# Designing a nanobody against a HigA family antidote protein

A site that mixes acidic and hydrophobic side chains poses two problems at once: a binder must cover the nonpolar surface without stranding carboxylates away from water or polar partners. The target here, a HigA family addiction module antidote protein from the Telluria group, presented such a mixture across its helices and loops.

Target sequence: MRTRLEEIHPGEILLAEFLQPLGLTISQLAQEIEVGQEVLATVVDRREAITADLAQRLGKRFKVSAQFWLNLQAEYDKRMLLGHLLP

Starting nanobody: QVQLVESGGGLVQAGGSLRLSCAASGFTFSINIMWWYRQAPGKEREWVAAISGISGRTWYADSVKGRFTISRDNAKNTVYLQMNSLKPEDTAVYYCNVMGYSPDVPSGNYWGQGTQVTVSA

This is the structural model for those sequences.
């Protein structure tokens, strides 16, 4: 299995900078922002992108802009495209 | 008002080192993720490194990993980029950045004016 360099997925930021410091579980956040647990779980697991709707809900809950989450996603997508072209 | 001021750029020969600084003010520095980007002539701005505010985790672009080190001094509201083993391909204007996501940073991207790094062959 080839080793890939670290990538900054928005789910990593959500986990490390929001959930963990606040002691907030995925289940609790899902309930608070009224989304399915699987929606958040797949983002935290780096399996799915943050959608515009999720970015809005996260922005409201954590008092940040939706654009913050969308910018993180755009940067990740750009890096993943470059990574696919290189190997 | 969010302000970011980069410094430390200059002309250096390949293989050399430079240390960039970004002095920040107008927001709660210690909780915000700080980023370094760069832009070479004719190219899109690209991400270089990031350092989290709370967890202290660092991330690097493939092209600089092992050569560059990002760090922060929360007491001085300053983020640094130590650049070693510089290559001509590292020639660019380097920008620090914060994305507003805390209560005291309005939404949006905030950029410094940039500092020029030129690496001669």
């Amino acid at each position: 299995m080839r080793t890939r360099l670290e990538e900054i997925h928005p789910g990593e930021i959500l986990l490390a900078e929001f959930l963990q410091p606040l002691g907030l579980t995925i289940s609790q956040l899902a309930q608070e922002i009224e989304v399915g647990q699987e929606v958040l779980a797949t983002v935290v697991d780096r399996r799915e992108a943050i959608t515009a709707d999720l970015a809005q809900r996260l922005g409201k809950r954590f008092k940040v802009s939706a654009q913050f989450w969308l910018n993180l996603q755009a940067e990740y997508d750009k890096r993943m495209l470059l990574g696919h072209l290189l190997p | 008002q969010v302000q970011l001021v980069e410094s430390g750029g200059g002309l250096v020969q390949a293989g050399g080192s430079l240390r960039l600084s970004c002095a920040a003010s107008g927001f709660t520095f210690s909780i915000n993720i700080m980023w370094w980007y760069r832009q070479a002539p004719g190219k899109e701005r690209e991400w270089v490194a990031a350092i989290s505010g709370i967890s202290g985790r660092t991330w690097y672009a493939d092209s600089v990993k092992g050569r560059f080190t990002i760090s922060r001094d929360n007491a001085k509201n300053t983020v640094y980029l130590q650049m070693n083993s510089l290559k001509p391909e590292d020639t660019a204007v380097y920008y620090c950045n914060v994305m507003g996501y805390s209560p005291d940073v309005p939404s949006g991207n905030y950029w410094g004016q940039g500092t020029q790094v030129t690496v001669s062959a």

All structures and binding outcomes were computed from modelled interfaces rather than measured. Numbering is sequential along each chain and follows no antibody scheme. Residues belong to the nanobody unless assigned to the target.

## 1. Ser55Thr, Met99Tyr and Tyr101Phe

This variant combined Ser55Thr in CDR2 with Met99Tyr and Tyr101Phe in CDR3. The starting design had no reliable pose, so its contacts were unknown. In terms of predicted binding, the mutations made it inferior to the start. The variant could not be placed reliably either, leaving the result unexplained.

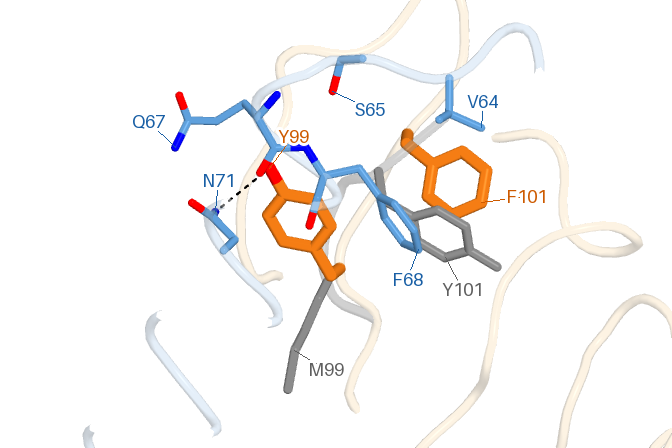
Tyr101Phe and Met99Tyr, with the old binder laid onto the new pose, showing old side chains in gray, new ones in orange and target Val64, Ser65, Gln67, Phe68 and Asn71 in blue. Only one of the repeated predictions is pictured each time, with dashes for its possible hydrogen bonds; the text goes by what most predictions agree on, which may be fewer bonds.

## 2. Ser55Pro

Ser55Pro put a proline into CDR2 of the starting design. Once it was made, the nanobody was expected to grip the target more loosely. Neither design had a dependable pose to show why.

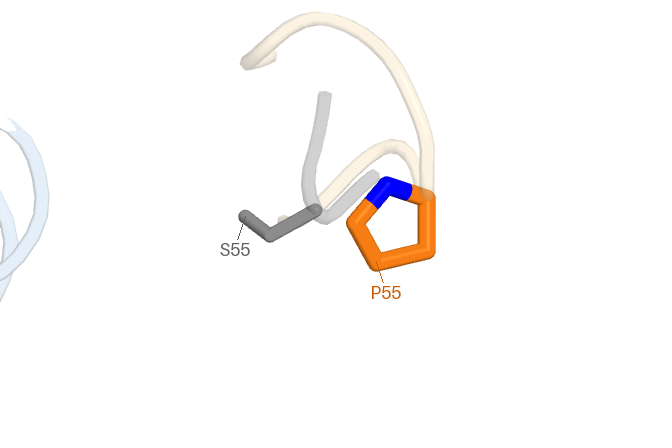
Ser55Pro, with the old binder laid onto the new pose and no target residue close enough to draw.

## 3. Gly108Leu

Gly108Leu replaced a CDR3 glycine whose contacts were likewise unknown. It seemed to help predicted binding, and the variant became the best design so far. A pose could now be assigned, although Leu108 made no consistent contact with the target. Replacing a flexible glycine may have helped indirectly by limiting the shapes open to the loop.

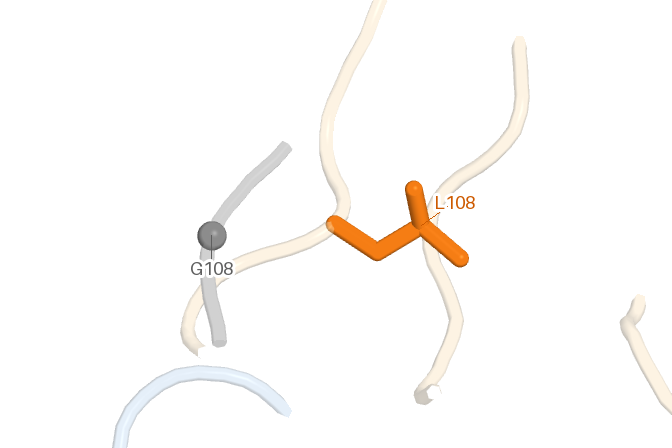
Gly108Leu, with no target residue near enough to show.

## 4. Ser52Gly

Ser52Gly removed a CDR2 side chain that lay against target Glu17 and hydrogen-bonded to it. The variant was predicted to bind more tightly than the best design so far and was carried forward. Gly52 only grazed that glutamate, and Ile54 lost packing against it. These losses did not explain the gain, though glycine may have let the loop relax.

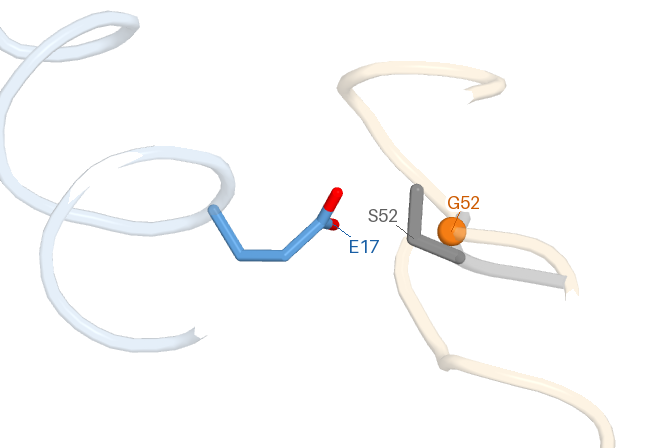
Ser52Gly beside target Glu17.

## 5. Ser55Pro

Ser55Pro was now tried where the serine rested on target Ala16 and bonded to target Glu17 through both backbone and side chain. Modelled binding trailed far behind that of the best design so far, and no clear pose remained. Proline lacks an amide hydrogen and restricts the backbone, so it may have distorted this CDR2 turn, consistent with its earlier result.

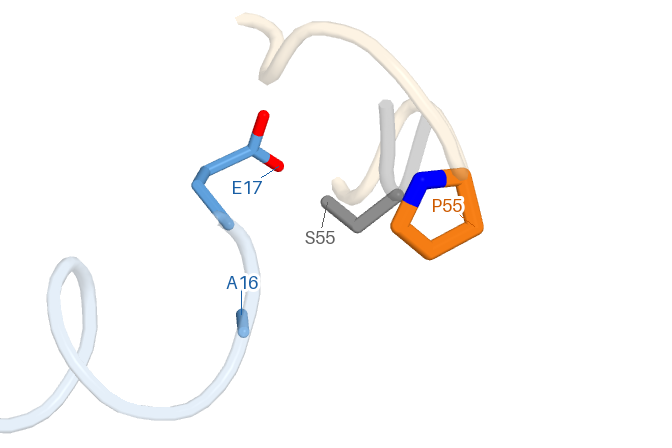
Ser55Pro laid onto the earlier design's pose, near target Ala16 and Glu17.

## 6. Gly100Pro

Gly100Pro changed a CDR3 residue that only brushed target Phe68. For predicted binding, it left the nanobody inferior to the best design so far. Pro100 kept that faint contact, but the backbone of Pro106 lost its hydrogen bond to target Ser65. In a loop already holding Pro103 and Pro106, another proline may have imposed an awkward shape.

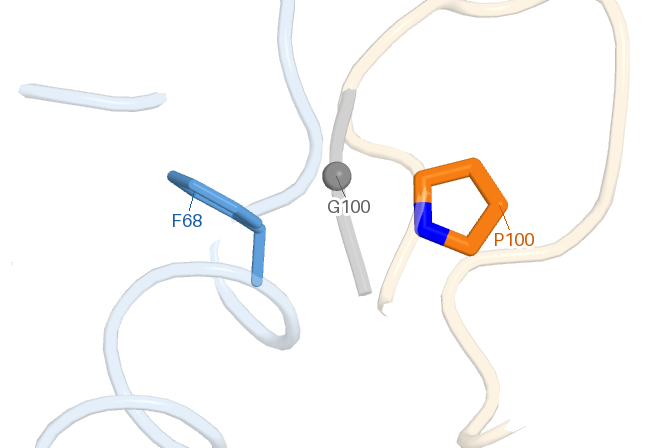
Gly100Pro next to target Phe68.

## 7. Gly53Asn, Ser102Ile and Ser107Pro

Gly53Asn altered a CDR2 residue whose backbone bonded to target Glu17. In CDR3, Ser102Ile replaced a serine with no lasting contact, and Ser107Pro one that skimmed target Gln67 and Asn71. With these made, the nanobody was expected to grip far more loosely than the best design so far. Its placement became uncertain, and no single mutation could be blamed.

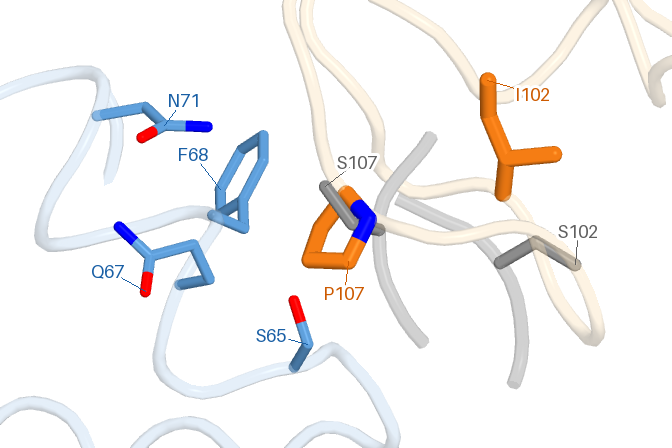
Ser107Pro and Ser102Ile with target Ser65, Gln67, Phe68 and Asn71.

## 8. Trp35Phe

Trp35Phe shrank a CDR1 aromatic that sat against target Ile8 and Leu72. It seemed to hurt modelled binding relative to the best design so far. Phe35 scarcely reached either residue, suggesting that the larger indole was needed to span this hydrophobic pair.

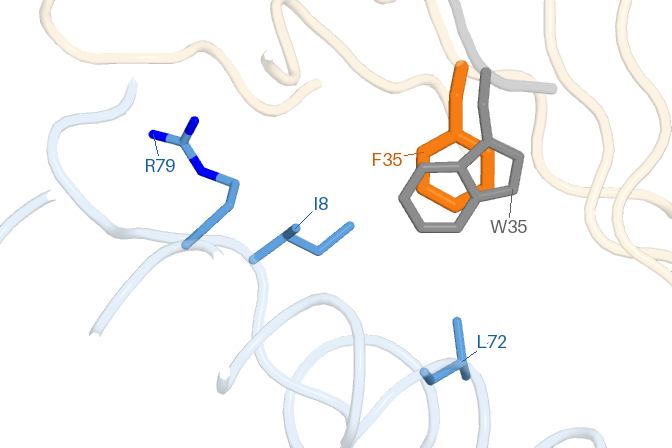
Trp35Phe with target Ile8, Leu72 and Arg79.

## 9. Ile31His, Trp59Leu and Pro106Ser

Ile31His, Trp59Leu and Pro106Ser changed one residue in each CDR. Ile31 had grazed target Glu17, and the Pro106 backbone had bonded to target Ser65. Trp59 had covered target Ile8, Glu12 and Ile13, hydrogen-bonding to the glutamate. The variant was predicted to bind far less tightly than the best design so far and had no settled pose. Losing the broad indole was a plausible cause, but it was not isolated.

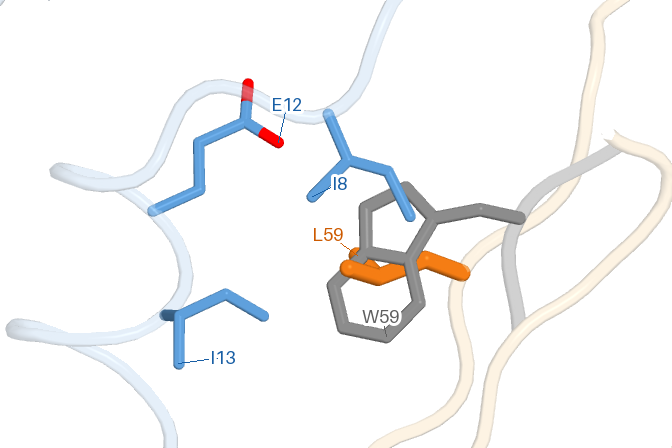
Trp59Leu with target Ile8, Glu12 and Ile13.

## 10. Gly100Pro, Tyr101Met and Pro103Leu

Gly100Pro, Tyr101Met and Pro103Leu all lay in CDR3. Tyr101 had packed against target Phe18, Val64 and Phe68, while Gly100 brushed target Phe68 and Pro103 brushed target Lys63. Computed binding surpassed that of the best design so far, and all three mutations were kept.

Met101 held the same hydrophobic patch and added a backbone-to-backbone hydrogen bond with target Ser65. Leu103 lay along target Lys63, Val64 and Ser65, whereas Pro100 made only light contact. Ser107 now bonded to target Ser65 and leaned on target Gln67, and framework Glu44 met target Leu82. Pro106 lost its bond, and Ser55 left target Ala16. A flexible methionine and a relocated proline may have let the loop settle closer, though the credit could not be divided.

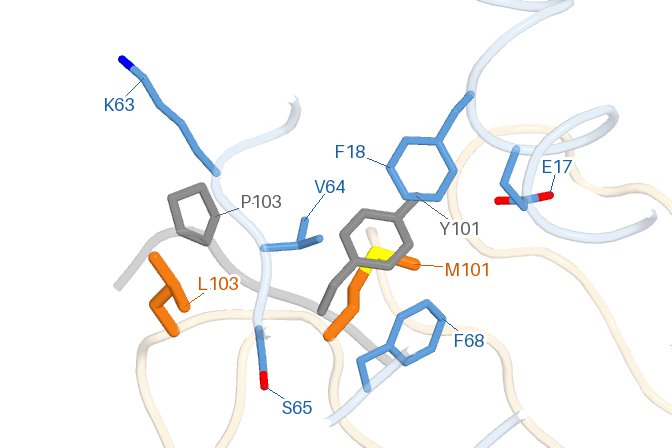
Tyr101Met and Pro103Leu with target Phe18, Lys63, Val64, Ser65 and Phe68.

## 11. Ile54Arg, Met101Tyr and Leu103Pro

Ile54Arg replaced a CDR2 residue touching target Glu17 and Pro21, while Met101Tyr and Leu103Pro restored the original residues around target Val64 and Ser65. In predicted binding, the combination was inferior to the best design so far.

Arg54 still contacted both partners and added a bond to the backbone of target Glu17. However, Tyr101 lacked the backbone bond to target Ser65, and Pro103 only skimmed target Lys63. Glu44, Met99 and Ser107 also lost packing against target Leu82, Glu75 and Gln67, respectively. The pattern pointed toward the CDR3 reversions without clearing Arg54.

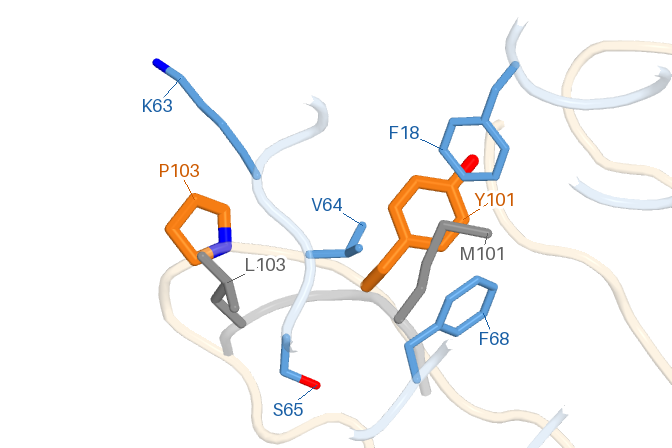
Met101Tyr and Leu103Pro with target Phe18, Lys63, Val64, Ser65 and Phe68.

## 12. Met101Phe

Met101Phe put a ring where methionine met target Phe18, Val64 and Phe68. Once it was made, the expected grip was looser than that of the best design so far. Phe101 kept those partners and the backbone bond to target Ser65, so the contacts did not explain the difference. Methionine's pliable chain perhaps fitted the patch better than a rigid ring.

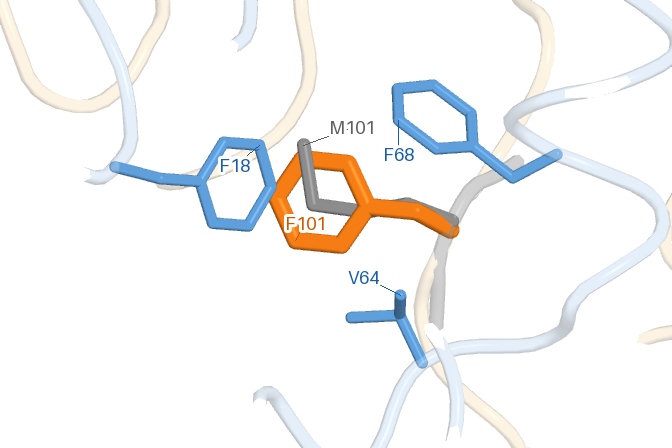
Met101Phe among target Phe18, Val64 and Phe68.

## 13. Gly53Lys, Ser55Lys and Asn109Val

Gly53Lys and Ser55Lys replaced two CDR2 residues that hydrogen-bonded to target Glu17, and Asn109Val replaced a CDR3 residue bonded to target Glu75. Together they seemed to help predicted binding, and this variant became the best design so far.

Lys53 retained the backbone bond to target Glu17, added a bond to that residue's backbone and formed a salt bridge with its carboxylate. Lys55 had no stable partner, while Val109 rested on target Asn71. In the framework, Tyr37 gained packing and a hydrogen bond with target Glu7, and the Arg45 backbone bonded to target Arg79. Ile33 lost packing on target Glu17, and Ile54 lost its bond there and its packing on target Pro21. Charge pairing by Lys53 was a likely contributor, although it was never tested alone.

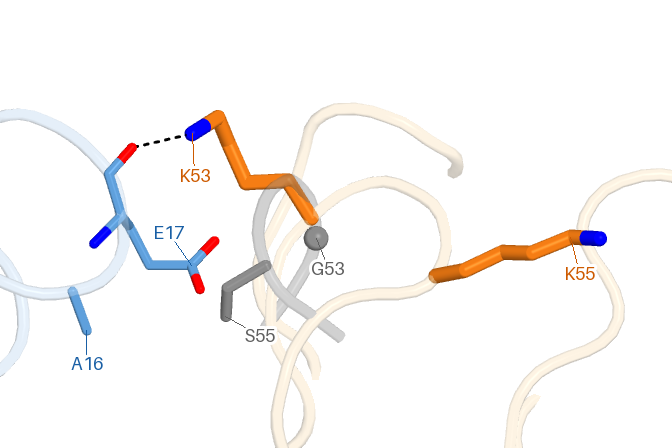
Gly53Lys and Ser55Lys with target Ala16 and Glu17.

## 14. Met101Tyr, Leu103Gly and Val109Asn

Met101Tyr changed the residue on the hydrophobic patch, Leu103Gly removed the side chain against target Val64 and Ser65, and Val109Asn replaced the one on target Asn71. The variant was predicted to bind far less tightly than the best design so far.

Tyr101 again covered the patch without the backbone bond, and Gly103 made no sustained contact. Asn109 regained its bond to target Glu75, and Ile33 and Ile54 recovered some packing. These gains apparently could not offset a weaker hold around target Ser65.

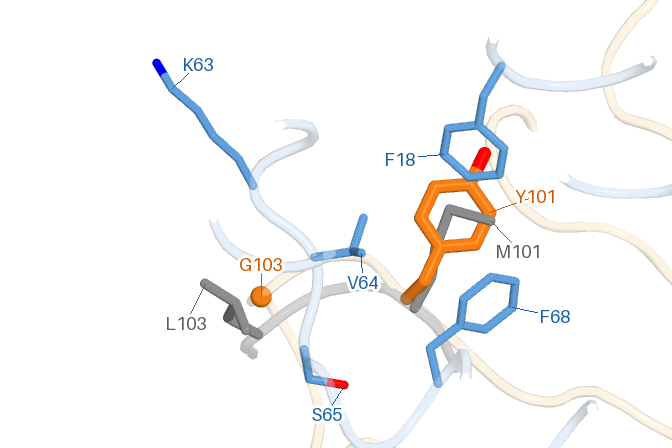
Met101Tyr and Leu103Gly with target Phe18, Lys63, Val64, Ser65 and Phe68.

## 15. Gly52Lys, Met101Arg and Ser107Tyr

Gly52Lys enlarged a residue grazing target Glu17, and Met101Arg replaced the one on target Phe18, Val64 and Phe68. Ser107Tyr changed a serine that touched target Gln67 and bonded to target Ser65 and Asn71. Modelled binding fell far short of the best design so far, with no trustworthy pose. Charge on a nonpolar patch or crowding at the other two positions could have been responsible.

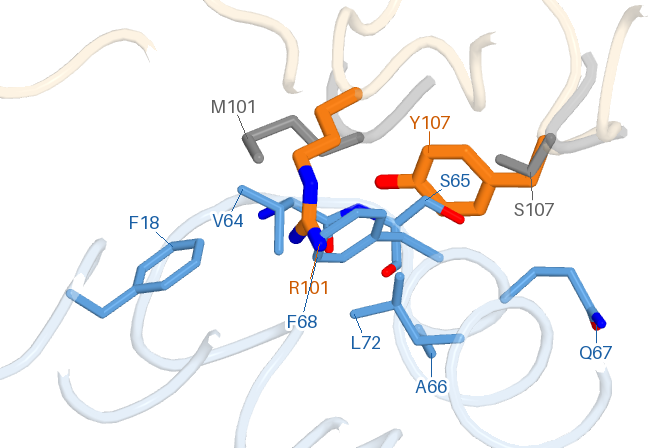
Met101Arg and Ser107Tyr laid onto the earlier design's pose, near target Phe18, Val64, Ser65, Gln67 and Phe68.

## 16. Trp35Leu

Trp35Leu swapped the indole on target Ile8 and Leu72 for a branched aliphatic chain. In terms of computed binding, this made the nanobody far inferior to the best design so far. No definite pose survived. Together with the phenylalanine result, this suggested that hydrophobicity alone was insufficient and a broad, flat surface mattered.

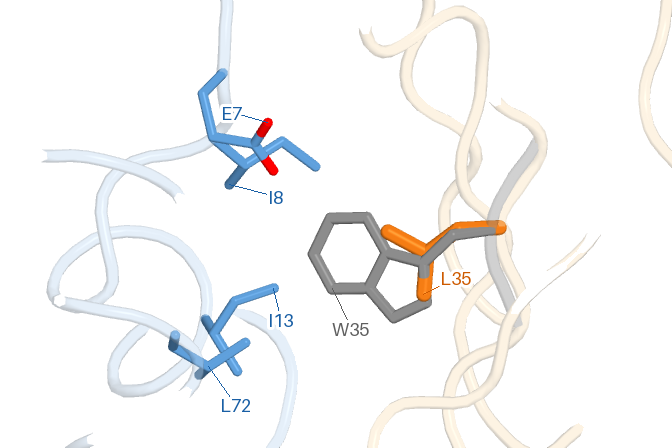
Trp35Leu laid onto the earlier design's pose, with target Glu7, Ile8, Ile13 and Leu72.

## 17. Ile33His, Trp35Val and Val109Asn

In CDR1, Ile33His replaced a contact with target Ile13, and Trp35Val one with target Ile8 and Leu72. Val109Asn changed the residue on target Asn71. With all three made, the nanobody was expected to grip far more loosely than the best design so far. Its pose was unresolved. The other Trp35 mutations made the missing indole a likely cause, though the two polar substitutions may have contributed.

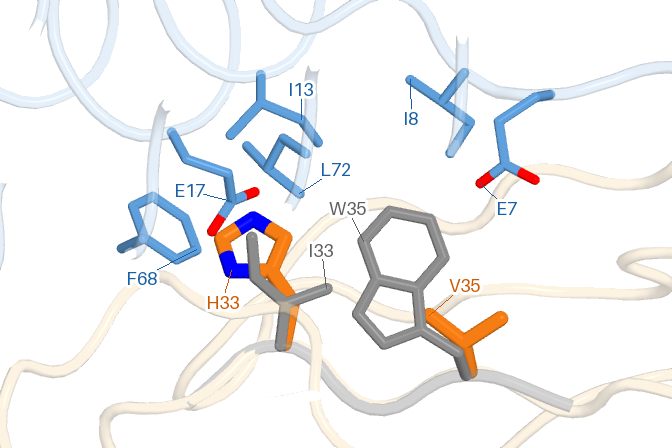
Trp35Val and Ile33His with target Ile8, Ile13, Glu17, Phe68 and Leu72.

## 18. Trp59Tyr, Ser107Asp and Leu108Tyr

Trp59Tyr replaced a ring that bonded to target Glu12 and also covered target Ile8, Ile13, Ala16 and Glu17. Ser107Asp altered the contact with target Ser65, Gln67 and Asn71, and Leu108Tyr a residue just brushing that asparagine. The set seemed to hurt predicted binding relative to the best design so far.

Tyr59 lost target Ile13 and shifted its hydrogen bond to target Glu17, while Arg57 lost its salt bridge with target Glu12. Asp107 and Tyr108 preserved their predecessors' contacts, so the CDR2 change was the likelier cause, though unproven.

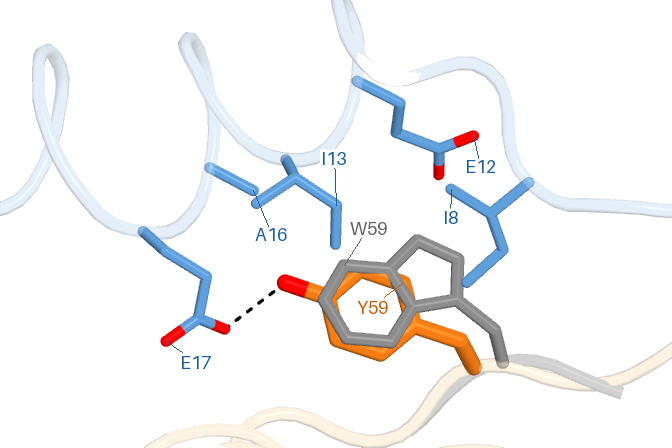
Trp59Tyr with target Ile8, Glu12, Ile13, Ala16 and Glu17.

## The final design and what the target wants

Variant 13 was the best overall, with a confidently modelled interface and far better predicted binding than the start. It carried Ser52Gly, Gly53Lys, Ser55Lys, Gly100Pro, Tyr101Met, Pro103Leu, Gly108Leu and Asn109Val.

Final nanobody: QVQLVESGGGLVQAGGSLRLSCAASGFTFSINIMWWYRQAPGKEREWVAAIGKIKGRTWYADSVKGRFTISRDNAKNTVYLQMNSLKPEDTAVYYCNVMPMSLDVPSLVYWGQGTQVTVSA

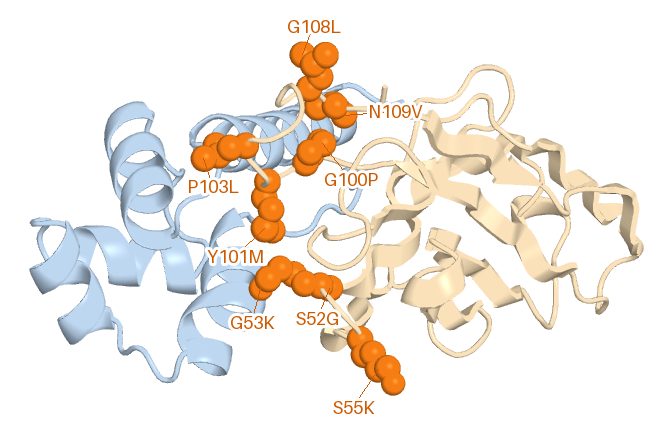
The final complex, with the target in pale blue, the nanobody in pale orange and side chains that differ from the start as orange spheres.

The predictions favored large aromatics around target Ile8. Trp35, which also reached target Leu72, had the firmest support. Trp59 combined broad packing with a bond to target Glu12, but was only changed alongside other residues. Framework Tyr37 and Trp47 extended this surface over target Glu7, though neither was varied.

In CDR3, the models preferred flexible, nonpolar methionine at 101 against target Phe18, Val64 and Phe68, with its backbone bonded to target Ser65. The favored loop also had leucine at 103, a small hydrogen-bonding residue at 107 and valine at 109, all judged only in combinations. In CDR2, the best design met acids with bases, pairing Lys53 with target Glu17 and Arg57 with target Glu12. Gly52 and Leu108 each improved predicted binding with little direct contact, perhaps through loop shape.

The predictions argued against smaller residues at 35, proline at 55 and phenylalanine at 101, and less directly against tyrosine or arginine at 101. Proline at 100 depended on context: it was unfavorable alone, yet belonged to the preferred loop alongside Met101 and Leu103.